# Dehydrogenase OXI1 and a Three-Helix Minibinder, One Swap at a Time

The target is dehydrogenase OXI1, from the *Colletotrichum destructivum* species complex.

Target sequence (possibly one domain of the protein): MSSHNPSSLRGKVAIVTGGSRGIGAAIAVELAMRGANVTVTYVSETSESLAAEVVERIGNMDNEARATAMRADVSSIEQCKKVVEATIALCGEHVDILVNNAGITSKLSVPDITPADFEQAINTNLRGPLFMAQAVIPHLRRPGRIINITSVAARSGYASASL

Starting minibinder, 75 residues: FWEELQKELKKLADAAISGDEEEFEKRLGKIKEIAKEGLEKLGADKENIEDILEFIQNVITTMLNIYREAREENS

The predicted pose of the binder on its target:
């Protein structure tokens, strides 16, 4: 039984992109600790077990919070729509919170960057969050929140290789 | 609205590489206008629109800063 009853989000419905590890997983767990039902997304097959661990952790909170994980490439508007549709089918008719946790990635540290390379770096970091917002807004409760995480991992050339 | 943003992003990228700061700022402003109008048509509230526009600006300026820092190291 929870000794503090963080009911501020009880019954709310949240989607967290990139929620299988790192900051995304931490946010998903925190929302669920406050009572929210959470869908986490991930892109790679290698993150599937990590996403399942997040779902299991939330399921063990004994506060009625529910979680599910979906593999989705958020650079596809159709897959973004499927995430929203599945979340609504499982948890209710509206989404209350969208957390875009796409982390900024960049390959701009190479010496021969062209305008097309610069454009693609921006697209890589904006497409997913904007497509998720586009998919969510028609189903977003009033009031509802869209939170965009602006991780700075891309400021070092190291981050461009591993994200 | 993604397609409209892409047209301005191409112009913004050209300005970033050429170092034309006036053109860069002009295109950034246009990108934010296109996004604002699209989000309003989708029904987003003012607070979410403002947060998304700030996010767009932060991504773009971060990419520009990374590019400029790499340029300085290679010159």
């Amino acid at each position: 039984m929870s000794s503090h009853n963080p009911s501020s989000l009880r019954g709310k419905v949240a989607i967290v992109t990139g929620g299988s590890r790192g900051i995304g997983a931490a946010i998903a767990v925190e929302l669920a600790m406050r009572g929210a039902n959470v869908t986490v997304t991930y892109v790679s097959e290698t993150s599937e077990s990590l996403a399942a661990e997040v779902v299991e952790r939330i399921g063990n909170m004994d506060n009625e919070a529910r979680a599910t994980a979906m593999r989705a490439d958020v650079s596809s508007i159709e897959q973004c729509k499927k995430v929203v549709e599945a979340t609504i089918a499982l948890c209710g008719e509206h989404v209350d919170i969208l957390v875009n946790n796409a982390g900024i990635t960049s390959k701009l540290s190479v010496p021969d960057i062209t305008p097309a390379d610069f454009e693609q770096a921006i697209n890589t970091n904006l497409r997913g969050p904007l497509f998720m917002a586009q998919a969510v807004i028609p189903h977003l409760r009033r009031p509802g929140r869209i939170i965009n995480i602006t991780s700075v991992a891309a400021r070092s050339g190291y981050a461009s290789a591993s994200l | 609205f993604w397609e409209e943003l892409q047209k301005e992003l191409k112009k913004l990228a050209d300005a970033a590489i050429s170092g034309d700061e006036e053109e860069f700022e002009k295109r950034l402003g246009k990108i934010k206008e296109i996004a604002k109008e699209g989000l309003e048509k989708l029904g987003a509230d003012k607070e979410n629109i403002e947060d998304i526009l700030e996010f767009i600006q932060n991504v773009i300026t971060t990419m520009l800063n990374i590019y400029r820092e790499a340029r300085e190291e290679n010159s």

The structures and binding effects described here were all computed from structure predictions; none were measured.

## 1. Glu47→Gln

The first parent sequence was the starting design itself. Its Glu47 sat near the beginning of binder helix 3, packed against the target's Arg145. The swap to glutamine kept the side chain's length but removed its negative charge.

Predicted binding was unchanged, so the parent sequence stayed as it was. Gln47 still lay against the target's Arg145. The binder's Asp51, one helical turn along, already formed a salt bridge with that same arginine, which may be why a neutral side chain was tolerated here.

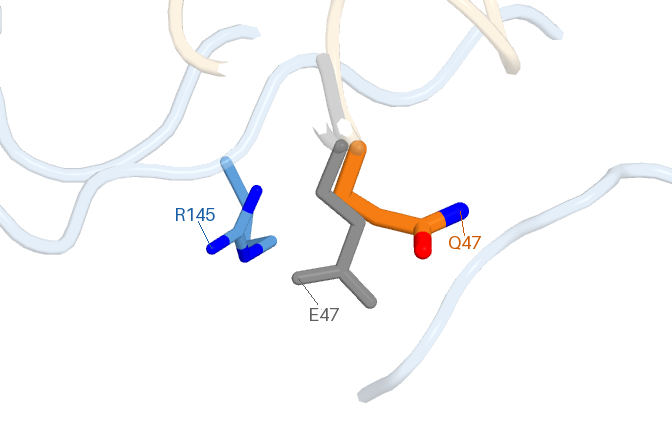
Close-up of Glu47→Gln beside the target's Arg145, with the old side chain in gray, the new one in orange and the target's residue in blue. Only one of the repeated predictions is pictured each time, with dashes for its possible hydrogen bonds; the description keeps to bonds found in a majority of the models.

## 2. Phe1→Trp

Phe1 lay in the short loop ahead of binder helix 1, where it only grazed the target's Gln134. The swap to tryptophan put a larger aromatic side chain there, one that also carries a polar N–H group.

This mutant outperformed the parent sequence in silico and replaced it. Trp1 packed against the target's Leu130 and hydrogen-bonded to Gln134. Some contacts were given up elsewhere: the binder's Trp2 left Leu126, Lys10 left Glu119 and Glu47 left Arg145. The likely reason for the gain is that tryptophan could cover a greasy residue and satisfy a polar one at the same time.

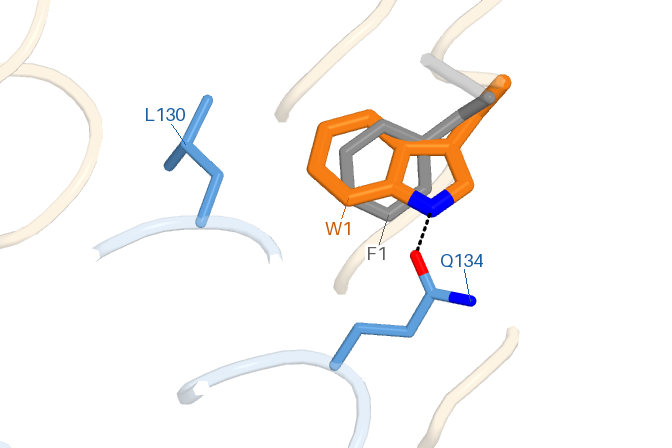
Close-up of Phe1→Trp with the target's Leu130 and Gln134.

## 3. Phe55→Tyr

Phe55, in binder helix 3, was packed against the target's Leu126, Pro129, Asn148 and Thr150. The swap to tyrosine kept the aromatic ring and added a hydroxyl group.

In silico, the mutant and the parent sequence came out about level, and the swap was not carried forward. Tyr55 kept all of the old packing, and its side chain gained a hydrogen bond to the backbone of the target's Asn125. Nearby, the binder's Glu47 again met Arg145 and Val59 reached Ile122 and Asn125, while Ile52 lost Ile146. The contacts do not explain why these additions brought no predicted benefit.

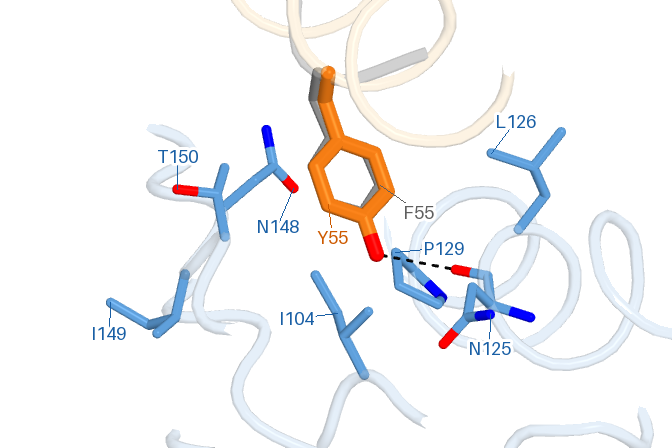
Close-up of Phe55→Tyr with target residues including Asn125, Leu126, Pro129, Asn148 and Thr150.

## 4. Leu39→Phe

Leu39 sat in binder helix 2, within slight reach of the target's Ile137. The swap to phenylalanine exchanged a branched aliphatic side chain for a larger, flat aromatic one.

Predicted binding was improved, and the mutant became the new parent sequence. Phe39 packed against the target's Leu130, Ala133, Gln134 and Ile137, and the binder's Trp1 now packed against Gln134 too. In exchange, Trp2 lost Leu130, Leu42 lost Ile137 and Ile52 lost Ile146. The larger hydrophobic side chain probably suited this mostly nonpolar stretch of the target better than leucine did.

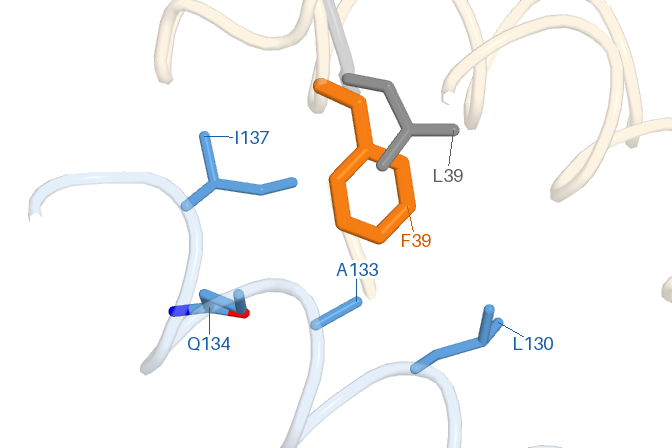
Close-up of Leu39→Phe with the target's Leu130, Ala133, Gln134 and Ile137.

## 5. Leu42→Ser

Leu42, also in binder helix 2, was packed against the target's Gln134 in the current parent sequence. The swap to serine made the side chain both shorter and polar.

The mutant underperformed in silico, and the parent sequence was kept. Ser42 touched the target's Ile137 instead of Gln134. A small hydroxyl-bearing side chain offers little hydrophobic surface to an isoleucine, which may account for the loss.

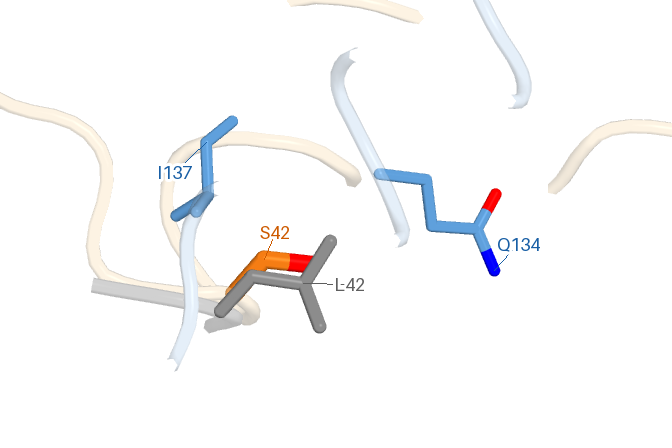
Close-up of Leu42→Ser with the target's Gln134 and Ile137.

## 6. Ala44→Pro

Ala44 lay in the loop joining binder helices 2 and 3, resting on the target's Ile137. The swap to proline introduced a ring that restricts the backbone.

Predicted binding was reduced, so the swap was dropped. Pro44 lost Ile137 and made only a marginal approach to the target's Arg142, although the binder's Leu42 picked up Ile137. One possible reason is that proline's rigidity did not suit the shape this loop needs.

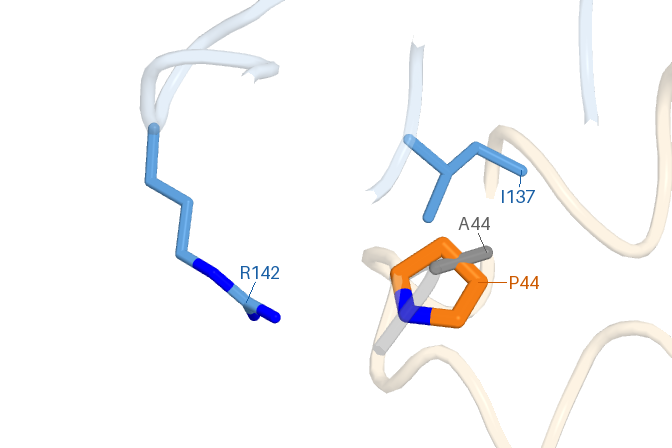
Close-up of Ala44→Pro with the target's Ile137 and Arg142.

## 7. Ile17→Phe

Ile17, in binder helix 1, was packed against the target's Pro115. The swap to phenylalanine kept the position hydrophobic but made it bulkier and aromatic.

Predicted binding was unchanged, and the parent sequence stood. Phe17 spread over the target's Ile113, Thr114, Pro115 and Phe118, and the binder's Trp2 gained Leu126. The extra contact did not translate into a predicted gain, and nothing in the contacts shows why.

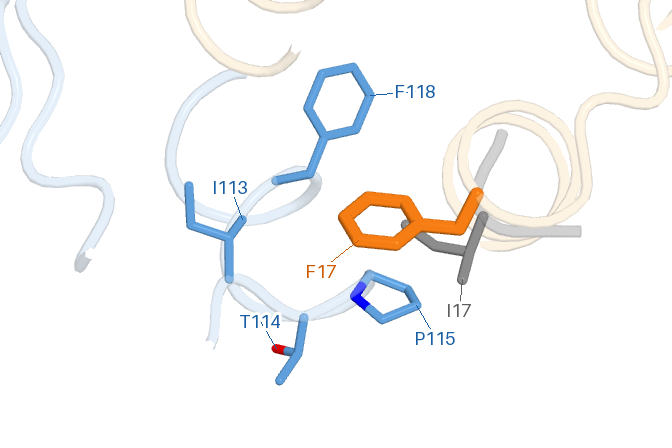
Close-up of Ile17→Phe with the target's Ile113, Thr114, Pro115 and Phe118.

## 8. Phe55→Gly

This swap returned to Phe55 in binder helix 3, still packed against the target's Leu126, Pro129, Asn148 and Thr150. Glycine removed the side chain altogether.

The mutant fell far below the parent sequence in silico and was discarded. Gly55 kept only faint contact with the target's Asn148 and Thr150. The backbone of the binder's Asp51 gained a hydrogen bond to Asn148, but Trp1 lost its hydrogen bond to Gln134 and Met63 lost Phe118. The missing hydrophobic bulk is the most likely cause, since tyrosine, which kept the ring, had held level here.

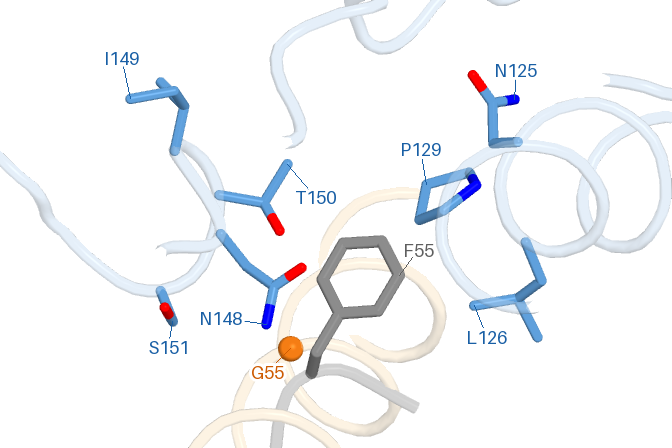
Close-up of Phe55→Gly with target residues including Leu126, Pro129, Asn148 and Thr150.

## 9. Asn65→Gly

Asn65 sat further along binder helix 3, just brushing the target's Tyr158. The swap to glycine removed its polar side chain.

Predicted binding was unchanged, and the parent sequence was retained. Gly65 made no lasting contact with the target. With so little contact there to begin with, there was probably little to lose.

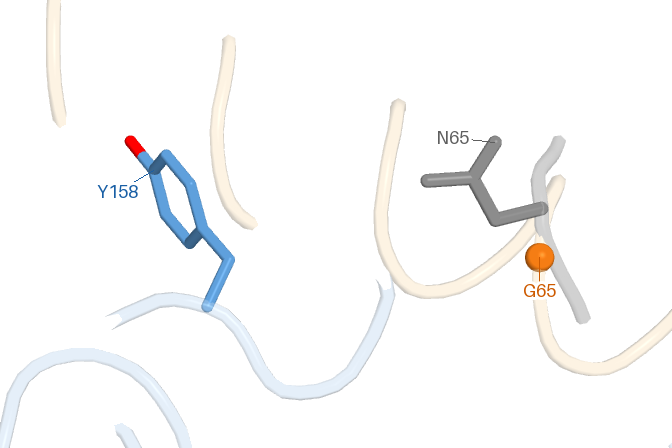
Close-up of Asn65→Gly with the target's Tyr158.

## 10. Ala16→Asp

Ala16, in binder helix 1, was packed against the target's Phe118. The swap to aspartate replaced a small methyl group with a negatively charged side chain.

The mutant did worse than the parent sequence in silico and was not kept. Asp16 held no stable contact with the target, and the neighboring Ala13 of the binder lost Glu119, while Trp2 gained Leu126. A charged group is a poor partner for a phenylalanine ring, which likely explains the drop.

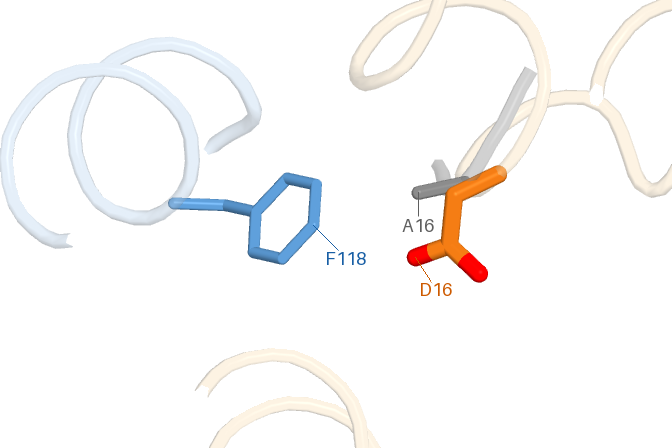
Close-up of Ala16→Asp with the target's Phe118.

## 11. Leu42→Gln

Leu42 in binder helix 2 came up again, packed as before against the target's Gln134. This swap, to glutamine, kept a fairly long side chain but made it polar.

Predicted binding was reduced, and the parent sequence remained in place. Gln42 still packed against the target's Gln134, and its side chain added a hydrogen bond to that residue's backbone. Meanwhile, the binder's Trp1 lost both its packing and its hydrogen bond with Gln134. Serine had also fared worse here, so the position probably prefers a hydrophobic side chain, though the loss at Trp1 may have contributed.

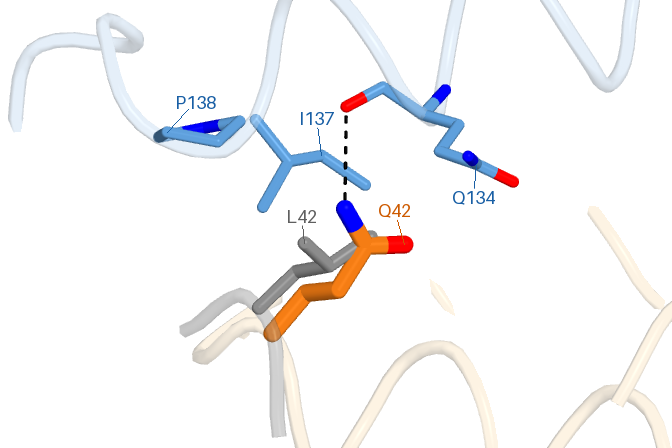
Close-up of Leu42→Gln with the target's Gln134, Ile137 and Pro138.

## 12. Tyr67→Phe

Tyr67, toward the end of binder helix 3, was packed against the target's Ile113 and Phe118. The swap to phenylalanine removed only the hydroxyl group.

The mutant matched the parent sequence in silico and was not carried forward. Phe67 made the same contacts as the tyrosine, and the binder's Ile17 gained Ile113. The hydroxyl had no recorded bond to the target, so its removal probably cost little.

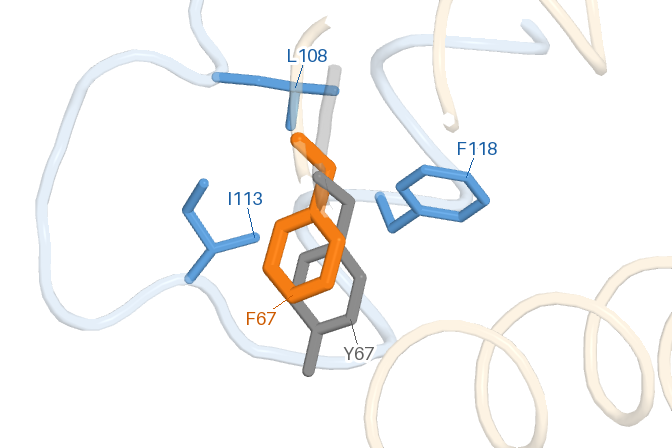
Close-up of Tyr67→Phe with the target's Leu108, Ile113 and Phe118.

## 13. Trp1→Tyr

Trp1, in the loop before binder helix 1, was packed against the target's Leu130 and Gln134 and hydrogen-bonded to Gln134. The swap to tyrosine kept an aromatic ring and a polar group on a smaller side chain.

Predicted binding was greatly reduced, so the parent sequence kept its tryptophan. Tyr1 preserved both the packing and the hydrogen bond with the target's Gln134 but no longer reached Leu130. The smaller side chain probably covered less hydrophobic surface, although losing that one contact hardly seems enough to explain so large a drop.

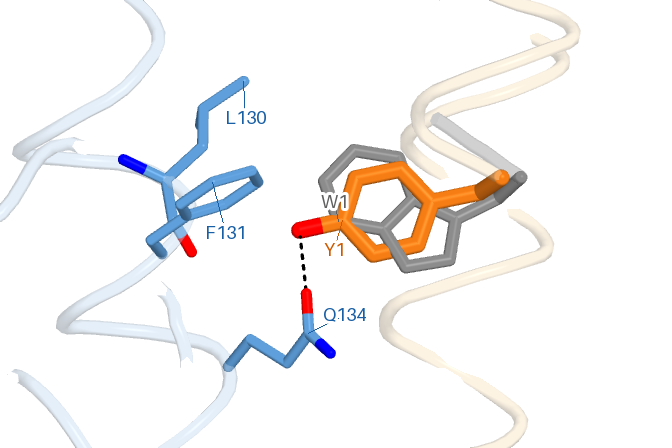
Close-up of Trp1→Tyr with the target's Leu130, Phe131 and Gln134.

## 14. Ala13→Glu

Ala13, in binder helix 1, was packed against the target's Phe118 and Glu119. The swap to glutamate brought in a longer, negatively charged side chain.

The mutant underperformed the parent sequence by a wide margin in silico and was rejected. Glu13 still touched both target residues, but its negative charge now lay close to that of the target's Glu119. The binder's Gln6 lost its hydrogen bond to Asn123 and Leu9 lost Glu119, while Tyr67 gained Pro115. Repulsion between like charges is the likeliest reason.

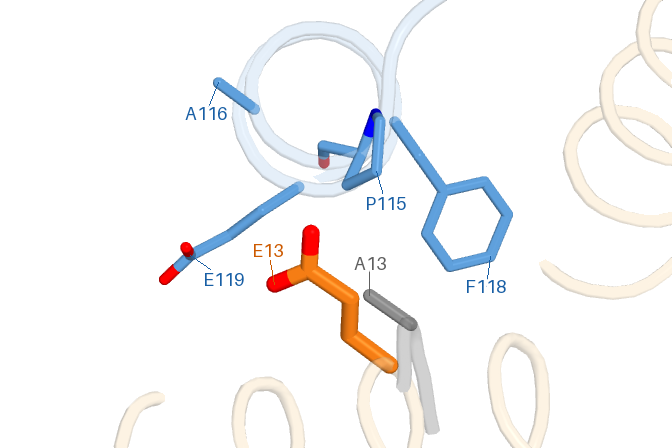
Close-up of Ala13→Glu with the target's Pro115, Ala116, Phe118 and Glu119.

## 15. Gly38→Lys

Gly38 sat in binder helix 2, next to Phe39, and had no stable contact with the target. The swap to lysine added a long, positively charged side chain.

Predicted binding was improved, and this mutant became the parent sequence. Lys38 packed against the target's Gln134, and the binder's Leu42 regained Ile137, while Trp1 lost its packing against Gln134. The gain may come from lysine's length, which let the position reach a target residue that glycine could not.

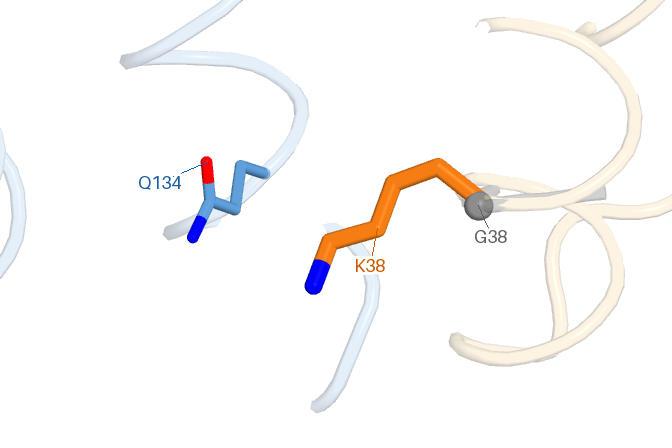
Close-up of Gly38→Lys with the target's Gln134.

## 16. Phe39→Asp

Phe39, the aromatic residue brought into binder helix 2 earlier, was packed against the target's Leu130, Ala133, Gln134 and Ile137. The swap to aspartate replaced it with a short, charged side chain.

Predicted binding was far worse, and the parent sequence was kept. The model could not place this mutant on the target with confidence, so there are no new contacts to interpret. A negative charge facing a largely nonpolar patch is the probable cause.

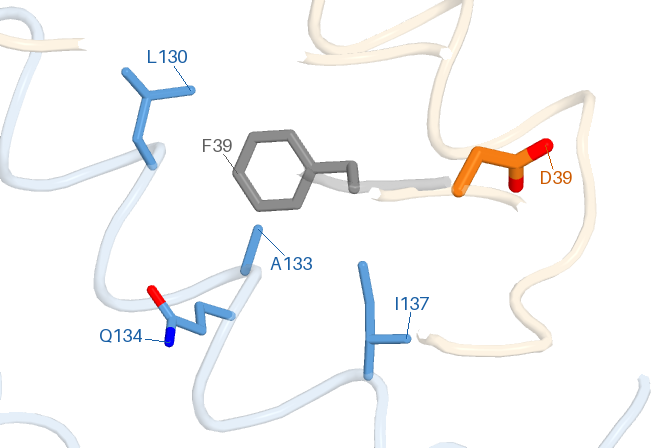
Close-up of Phe39→Asp with the target's Leu130, Ala133, Gln134 and Ile137.

## 17. Ile56→Met

Ile56, in binder helix 3, was packed against the target's Leu126 and Leu130. The swap to methionine exchanged a branched hydrophobic side chain for a flexible, unbranched one.

Predicted binding was unchanged, and the swap was not adopted. Met56 touched the same two leucines, while the binder's Val59 lost Asn125 and Ile66 lost Leu108. Both side chains are hydrophobic and of similar size, which probably explains the even result.

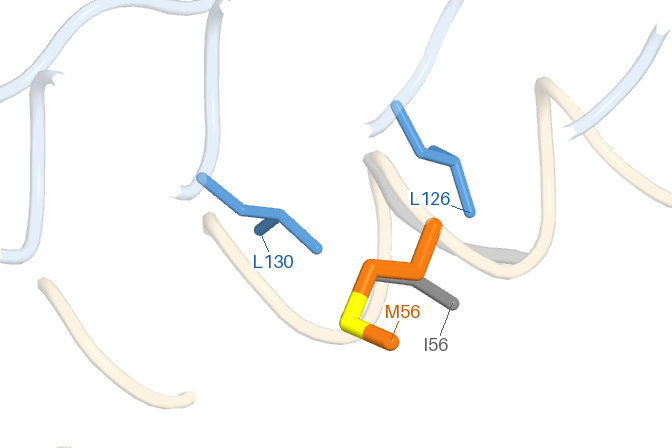
Close-up of Ile56→Met with the target's Leu126 and Leu130.

## The final design

The best design was the parent sequence left standing after the last trial: the starting minibinder with Phe1→Trp + Leu39→Phe + Gly38→Lys. Its predicted binding was far better than that of the starting design, and its interface was modelled with confidence.

Final sequence: WWEELQKELKKLADAAISGDEEEFEKRLGKIKEIAKEKFEKLGADKENIEDILEFIQNVITTMLNIYREAREENS

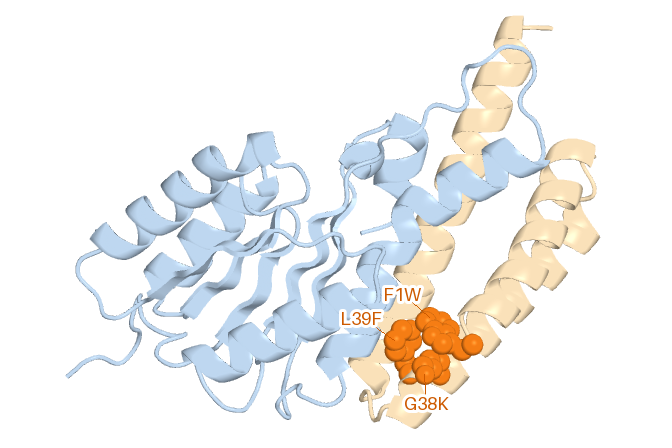
The whole final complex, with the target in pale blue, the binder in pale orange and the side chains that differ from the start shown as orange spheres.

## What this target wants from a binder

The predictions favor a binder that covers the target's helical surface around Leu126, Leu130, Gln134 and Ile137 with hydrophobic and aromatic side chains. Position 1 favored tryptophan over both phenylalanine and tyrosine. Position 39 favored phenylalanine over leucine, and aspartate fared far worse. Position 42 favored leucine over serine or glutamine, even though glutamine formed a new hydrogen bond. At position 55, phenylalanine and tyrosine were predicted to serve equally well, while glycine was very costly.

Where binder helix 1 meets the target's Phe118 and Glu119, the predictions favor small, uncharged residues. Alanine was better than glutamate at position 13 and better than aspartate at position 16. Acidic side chains are best avoided on this face. In the loop, alanine was favored over proline at position 44.

At position 38, the predictions favored lysine over glycine, but with no other side chain tried, it is unclear whether length or charge mattered more. Near the target's Arg145, the binder's Asp51 formed a salt bridge that suits the arginine's charge, yet that residue was never varied. Glutamate and glutamine performed alike at position 47 when compared in the starting design.

Other positions appeared more forgiving. Isoleucine or phenylalanine at 17, isoleucine or methionine at 56, and tyrosine or phenylalanine at 67 made no predicted difference, nor did asparagine or glycine at 65. Extra contacts at positions 17 and 55 brought no predicted gain, so a new contact alone is weak evidence of a better binder.